# Side-chain changes in a nanobody against L-fucose mutarotase

An arginine on a helix of the target, L-fucose mutarotase from Acetobacteraceae, distinguished the site. In the starting complex it hydrogen-bonded to the backbone of the nanobody's CDR3 loop, beside a patch of aromatic and methionine side chains. All structures and changes in binding described here were predicted by computation, and none was measured.

Target sequence: MPQERRCYALDLVADASLIAAYEARHRPGAVWPGILADLNARGIVAMEIWRFGTRLFMIAECEEVQTPPGNVPPVVQRWEAEMDRYQRRLPGTPEGEKWRPMTCIFNLSEHLATPGS

Starting nanobody: QVQLVESGGGLVQAGDSLRLACAASGITFSDYVMGWFRQAPGKEREYIARIKGSGGKTYYADSVKGRYTISRDNAKNTAYLQMNSLKPEDTANYYCAAINERQGFTPNGYFAYWGQGTQVTVSS

In silico complex, binder last:
């Protein structure tokens, strides 16, 4: 089953203590089990968050989700409220959204598929 | 400003059909997953159905599978819920909801925009 890779950007508040706390909250064992279960139930099978300065890049691999996004579980509500202390939305982010989708501008595999070679 | 406005609710008898509509403005409609939820008094809001913007693939909760059909008309920026074989337990306030399709796979990827609701009452 092909999995789609999706990439997103977001910022952190430019405060060294908050950045360090944000990273600590994402180390193995620190992420709440209910958050991990929620990501899996929604079809997210791999996720990495990378930081450069105050910019985050999230790379997720997804399968088509059969479980609908329903009511927000209380554990997700609480986790996201805590994340708001650390995270800063990029300029122009629509109300109700946070992580901004990125455009893939180069994919080597598309260039290796050569008709007639 | 995103707005979702439901219409088509009312009082009907068991076994009747009813069609709800959700008019959307302030979004690029075809980029959005549209969904329907319902809430009876004293109960938690229940997911009913959703329809993707790309390809129009549909999904249904087991409680309504076979009786309800979700659809959309992208030219009219409108989603619909056709409800057949209505039962008294289908009585609820029905809500339209929307999310940008690409947001659904993020940690906060839950329906972001909600209508005010339209009441459906099914008498026995």
């Amino acid at each position: 089953m092909p999995q789609e890779r999706r990439c997103y950007a977001l910022d952190l508040v430019a405060d060294a203590s908050l950045i360090a706390a944000y990273e600590a909250r994402h180390r193995p064992g620190a992420v709440w089990p209910g958050i991990l279960a929620d990501l899996n139930a929604r079809g997210i099978v791999a996720m990495e968050i990378w930081r450069f300065g105050t910019r985050l890049f999230m790379i997720a691999e997804c399968e088509e989700v059969q479980t609908p996004p329903g009511n927000v579980p209380p554990v997700v509500q609480r986790w996201e409220a805590e994340m708001d202390r650390y995270q800063r939305r990029l300029p122009g982010t629509p109300e109700g959204e946070k992580w901004r989708p990125m455009t893939c501008i180069f994919n080597l595999s598309e260039h290796l598929a050569t008709p007639g070679s | 400003q995103v707005q979702l406005v439901e219409s088509g609710g009312g009082l009907v008898q068991a076994g009747d059909s009813l069609r709800l509509a959700c008019a959307a403005s302030g979004i690029t409609f075809s980029d959005y997953v549209m969904g329907w939820f319902r809430q009876a008094p004293g109960k938690e809001r229940e997911y009913i159905a959703r329809i993707k913007g790309s390809g129009g693939k549909t999904y249904y909760a087991d409680s309504v599978k076979g009786r309800y059909t979700i659809s959309r008309d992208n030219a009219k920026n409108t989603a619909y819920l056709q409800m057949n074989s209505l039962k008294p337990e289908d009585t609820a306030n029905y809500y339209c909801a929307a999310i940008n399709e690409r947001q659904g796979f993020t940690p906060n990827g839950y329906f972001a925009y909600w209508g005010q609701g339209t009441q459906v009452t099914v008498s026995s």

Numbering is sequential along each chain rather than by an antibody scheme, and residues belong to the nanobody unless assigned to the target. Each trial was compared with the parent sequence, the best design at that point.

## 1. Positions 100 and 110

Phenylalanine in place of Asn100 and histidine in place of Tyr110, both in CDR3, were predicted to be severely damaging. Asn100 had only grazed target Glu97, whereas Tyr110 had hydrogen-bonded to target Asp38 and lain against target Arg42, Pro69, Val72 and Pro73. No reliable complex emerged. The shorter histidine may have failed to span that surface, although either change could have been responsible.

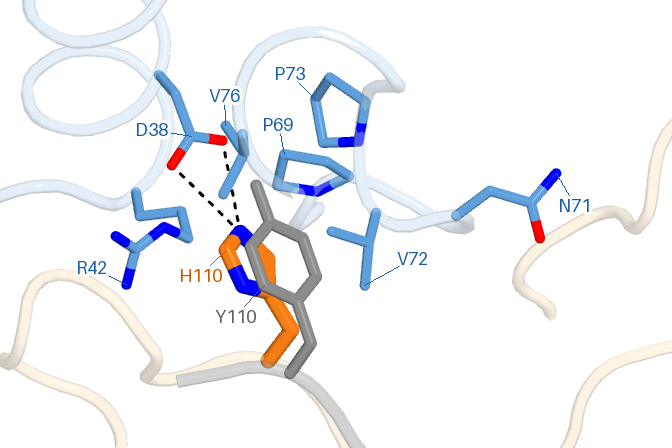
Histidine (orange) in place of Tyr110 (gray), with target residues including Asp38, Arg42 and Pro73 (blue). Here and below, any dashes link polar atoms that lie close in one sampled model; only those that persist from model to model count as bonds in the text.

## 2. Positions 32, 105 and 110

Tryptophan in place of Tyr32, tyrosine in place of Phe105 and phenylalanine in place of Tyr110 were together predicted to be damaging. CDR3 residue 105 still met target Arg6 and Cys62. Phe110 preserved the ring's packing but lacked the hydroxyl that bonded to target Asp38, while Trp32 in CDR1 lost the hydrogen bond to target Glu97. These polar losses plausibly contributed.

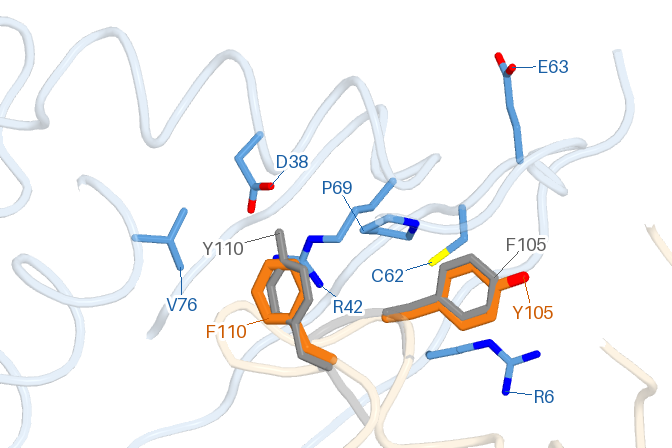
Phenylalanine in place of Tyr110 and tyrosine in place of Phe105, with target Arg6, Asp38, Arg42 and Cys62.

## 3. Positions 57, 104 and 106

This trial combined arginine in place of Lys57, aspartate in place of Gly104 and asparagine in place of Thr106, and was predicted to be highly damaging. Lys57 in CDR2 had paired with target Glu64, and the backbones of Gly104 and Thr106 had bonded to target Arg42. The variant could not be placed with confidence. Asparagine was perhaps too polar for threonine's seat against target Tyr8, Met58 and Trp99.

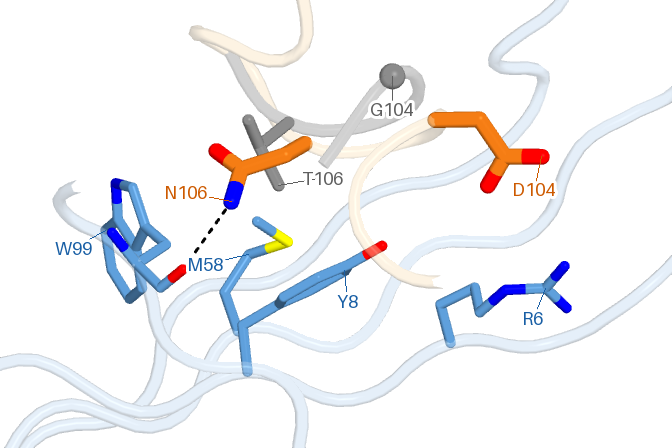
Asparagine in place of Thr106 and aspartate in place of Gly104, with target Arg6, Tyr8, Met58 and Trp99.

## 4. Positions 106 and 111

Lysine in place of Thr106, with isoleucine in place of Phe111, was predicted to be severely damaging. The binding geometry was left uncertain. A long, charged lysine would probably fit poorly in threonine's largely nonpolar surroundings, while Phe111, which had no persistent target contact, may have supported the shape of CDR3.

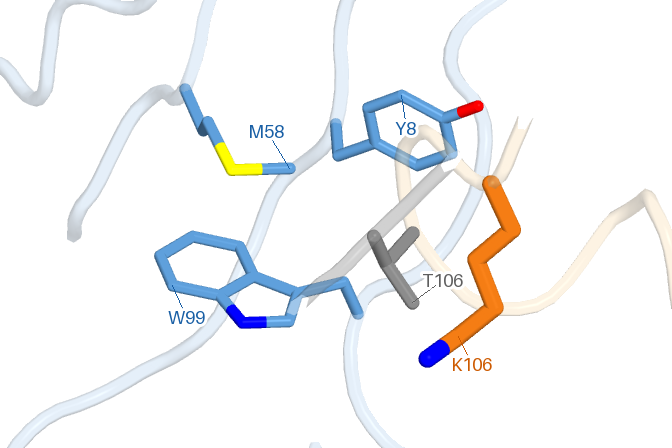
Lysine in place of Thr106, overlaid on the parent's pose, with target Tyr8, Met58 and Trp99.

## 5. Positions 59, 108 and 110

A strongly damaging effect was predicted for asparagine in place of Tyr59, aspartate in place of Asn108 and glutamine in place of Tyr110. Tyr59 in CDR2 had brushed target Glu64 and Val65, and Asn108 had rested on target Glu80. Removal of the well-packed ring at 110 was a plausible cause, but no dependable structure was available to show it.

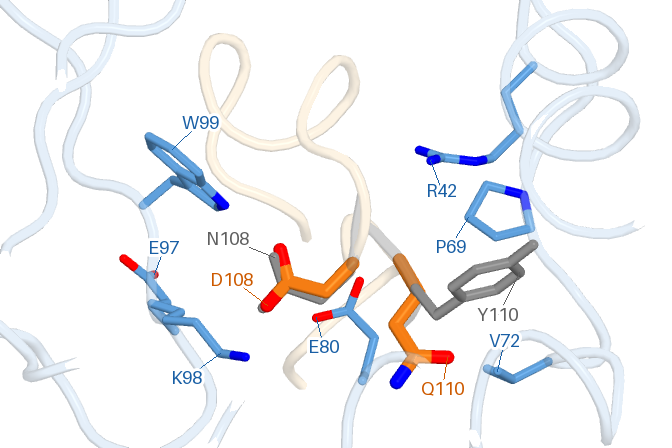
Glutamine in place of Tyr110 and aspartate in place of Asn108, with target Arg42, Val72 and Glu80.

## 6. Position 102

Glutamate in place of Arg102 was predicted to be advantageous. This CDR3 residue kept its backbone hydrogen bond to target Tyr8 and its contact with target Pro101, and gained a salt bridge to target Arg6. Exchanging a positive charge for a negative one near that arginine apparently outweighed the loss of Tyr32's bond to target Glu97. Glu102 entered the parent sequence.

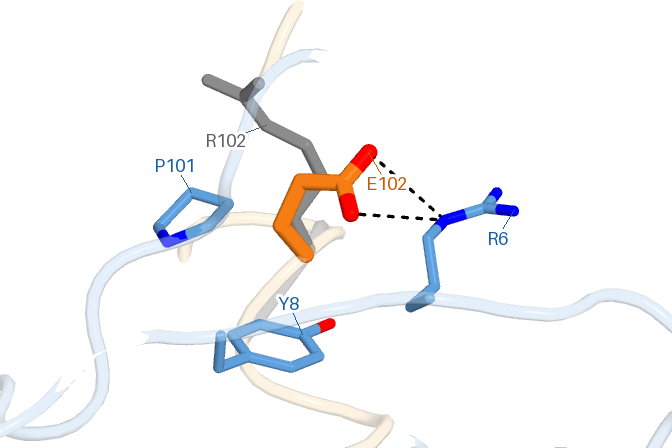
Glutamate in place of Arg102, with target Arg6, Tyr8 and Pro101.

## 7. Positions 104 and 108

Together, leucine in place of Gly104 and aspartate in place of Asn108 were predicted to be advantageous, and both were carried forward. Leu104 retained the backbone bond to target Arg42, while Asp108 stayed against target Glu80, bringing like charges close. The contacts did not explain the gain, although replacing glycine may have stiffened the loop.

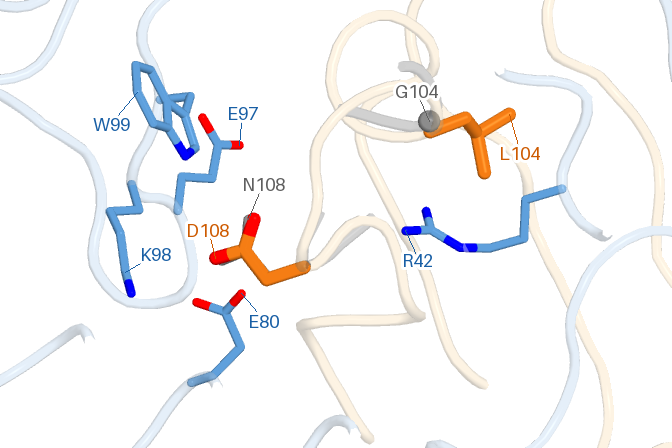
Aspartate in place of Asn108 and leucine in place of Gly104, with target Arg42, Glu80 and Lys98.

## 8. Positions 100 and 112

Arginine in place of Asn100 and histidine in place of Ala112 were predicted to be tolerated, with essentially no net effect. Arg100 formed a salt bridge with target Glu97. Where alanine had rested on target Gly96, His112 hydrogen-bonded to that residue's backbone and touched target Glu97. The added polar contacts brought no evident benefit, and the parent sequence stood.

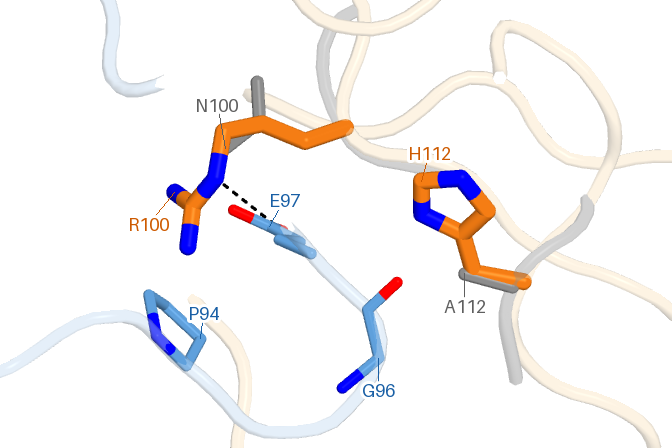
Histidine in place of Ala112 and arginine in place of Asn100, with target Pro94, Gly96 and Glu97.

## 9. Positions 105 and 110

Pairing leucine in place of Phe105 with glutamate in place of Tyr110 was predicted to be severely damaging. Phe105 had lain against target Arg6, Ile44 and Cys62. No trustworthy arrangement was found, but both rings were gone, and a glutamate in tyrosine's position might have repelled target Asp38.

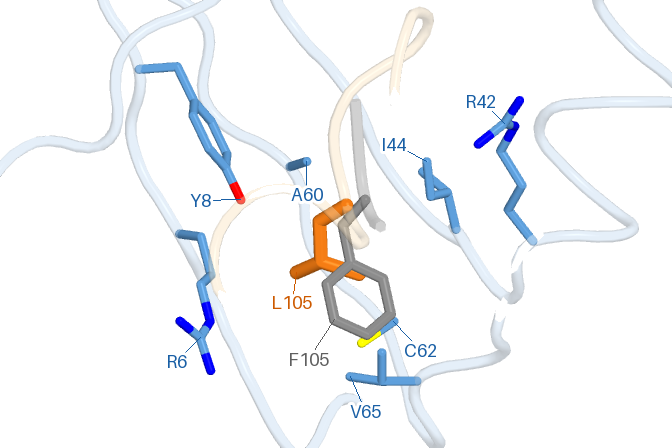
Leucine in place of Phe105, with target Arg6, Ile44 and Cys62.

## 10. Positions 57, 105 and 107

With alanine in place of Lys57, leucine in place of Phe105 and leucine in place of Pro107, the predicted effect was damaging. Ala57 gave up a marginal contact with target Glu64. Leu105 left target Ile44 but reached target Tyr8 and Ala60, and Leu107 kept the backbone bond to target Arg42 but lost target Met58. Losing proline's rigidity may have mattered, as may the disappearance of Lys52's salt bridge to target Glu64.

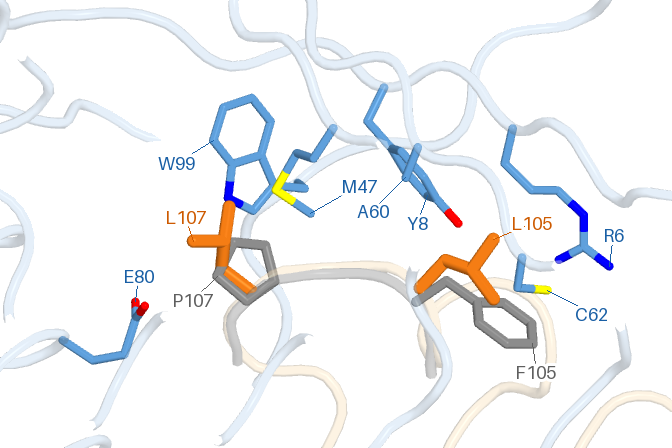
Leucines in place of Phe105 and Pro107, with target Arg6, Tyr8, Met47 and Trp99.

## 11. Position 100

On its own, arginine in place of Asn100 was predicted to be damaging. The salt bridge to target Glu97 formed again, but Lys52 lost its pairing with target Glu64, and framework Tyr47 and CDR2 Tyr59 lost contact with target Gly70 and Pro68, respectively. The new bridge seemed to come at a cost to the fit elsewhere.

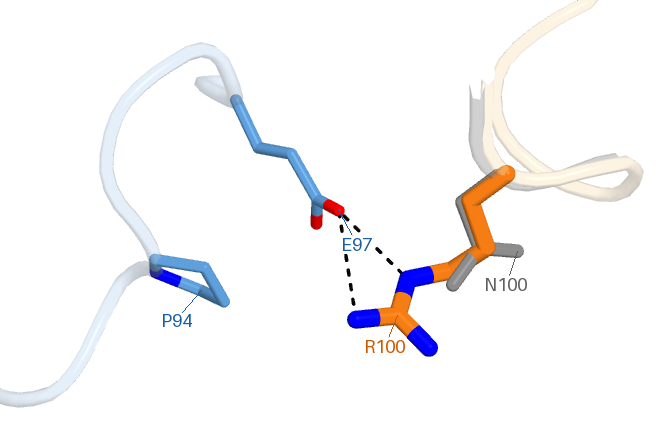
Arginine in place of Asn100, with target Pro94 and Glu97.

## 12. Positions 59 and 112

Glutamine in place of Tyr59 and leucine in place of Ala112 were predicted to be roughly neutral, and were not retained. Gln59 traded packing against target Pro68 for a hydrogen bond to target Thr67, while Leu112 stayed on target Gly96. Tyr47 and Arg50 also gained contacts with target Thr67, possibly offsetting framework contacts lost further along that loop.

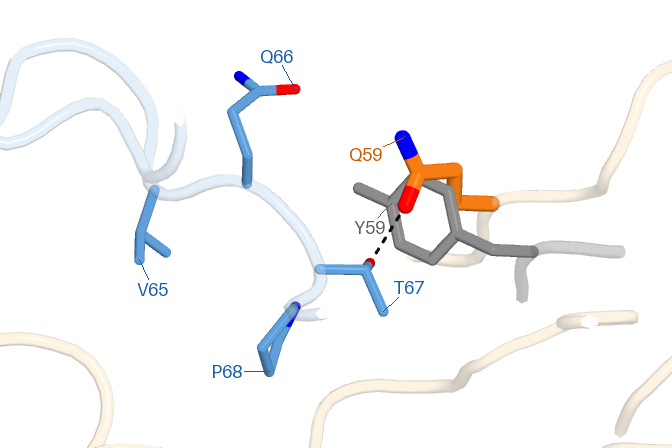
Glutamine in place of Tyr59, with target Val65, Gln66, Thr67 and Pro68.

## 13. Positions 105, 107 and 113

Valine in place of Phe105, valine in place of Pro107 and leucine in place of Tyr113 were predicted to be highly damaging. Pro107 had fitted against target Met47, Met58 and Trp99, and Tyr113 had hydrogen-bonded to target Glu97 and the backbone of target Glu95. No convincing complex resulted. Two β-branched residues may have distorted the CDR3 tip and filled the site less well.

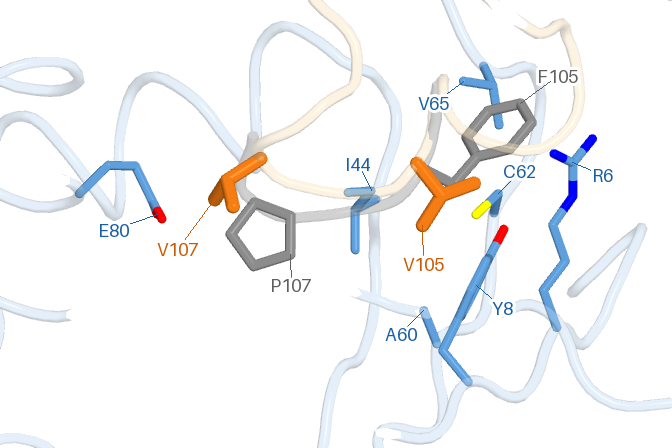
Valines in place of Phe105 and Pro107, with target Arg6, Tyr8, Ile44 and Cys62.

## 14. Positions 100, 112 and 113

The combination of arginine in place of Asn100, histidine in place of Ala112 and asparagine in place of Tyr113 was predicted to be advantageous, and joined the parent sequence. Arg100 paired with target Glu97 and His112 rested on target Gly96, while Asn113 kept none of tyrosine's contacts. Only Asn113 distinguished this variant from trial 8, so it supplied the gain in this setting. The smaller residue perhaps eased crowding around target Glu97.

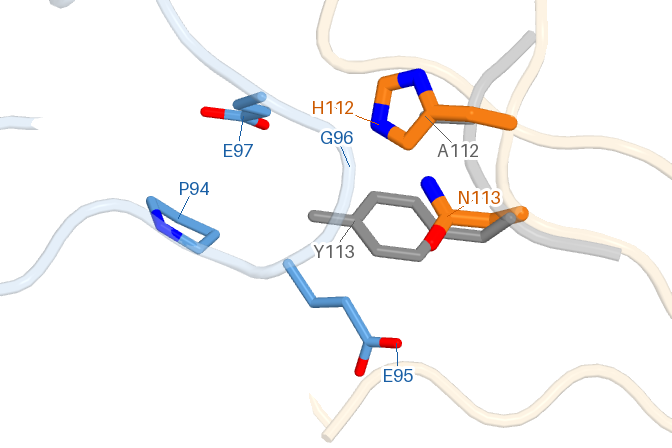
Asparagine in place of Tyr113 and histidine in place of Ala112, with target Glu95, Gly96 and Glu97.

## 15. Positions 59 and 104

Serine in place of Tyr59, alongside phenylalanine in place of Leu104, was predicted to be damaging. Ser59 lost tyrosine's hydrogen bond to target Glu64 and its packing against target Pro68, and Tyr47 and Arg50 also lost contacts with that loop. Phe104 simply kept the backbone bond to target Arg42. The short serine was thus the likelier cause, though it was not tested alone.

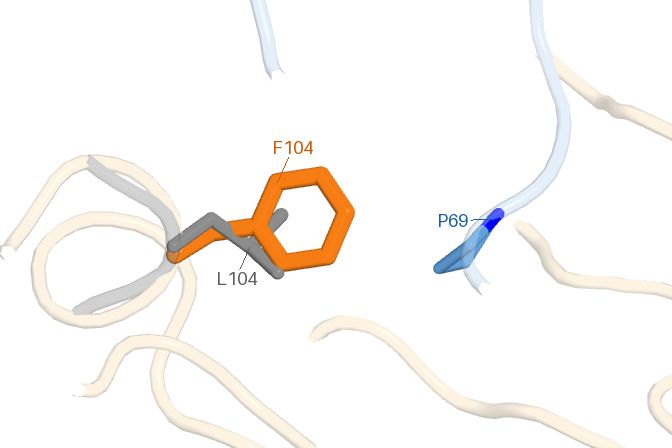
Phenylalanine in place of Leu104, with target Pro69.

## The resulting design and the target's preferences

The best design came from trial 14 and carried Arg100, Glu102, Leu104, Asp108, His112 and Asn113. Together these changes were predicted to be strongly advantageous over the start, and the interface was modelled with confidence.

Final nanobody: QVQLVESGGGLVQAGDSLRLACAASGITFSDYVMGWFRQAPGKEREYIARIKGSGGKTYYADSVKGRYTISRDNAKNTAYLQMNSLKPEDTANYYCAAIREEQLFTPDGYFHNWGQGTQVTVSS

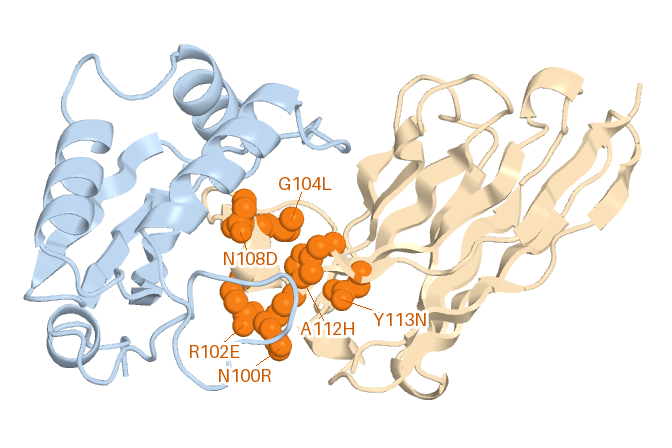
The final complex, with the target pale blue, the nanobody pale orange and the changed side chains as orange spheres.

The predictions favored a CDR3 whose backbone at 104, 106 and 107 engaged target Arg42. Around it they favored phenylalanine at 105, compact threonine and proline at 106 and 107 against the aromatic and methionine patch, and tyrosine at 110 for both packing and a bond to target Asp38. Every variant altering these four side chains fared worse, although none was changed alone. Outside CDR3, position 59 appeared to need a side chain long enough to reach the target loop from Glu64 to Pro68.

An acidic residue at 102, near target Arg6, was the clearest single gain, though its salt bridge did not persist in the final model. Leu104 and Asp108 were favored as a pair, and Arg100 only together with His112 and Asn113. The predictions argued against lysine or asparagine at 106, against removing the rings at 105 and 110, and against assuming that an added salt bridge would help by itself.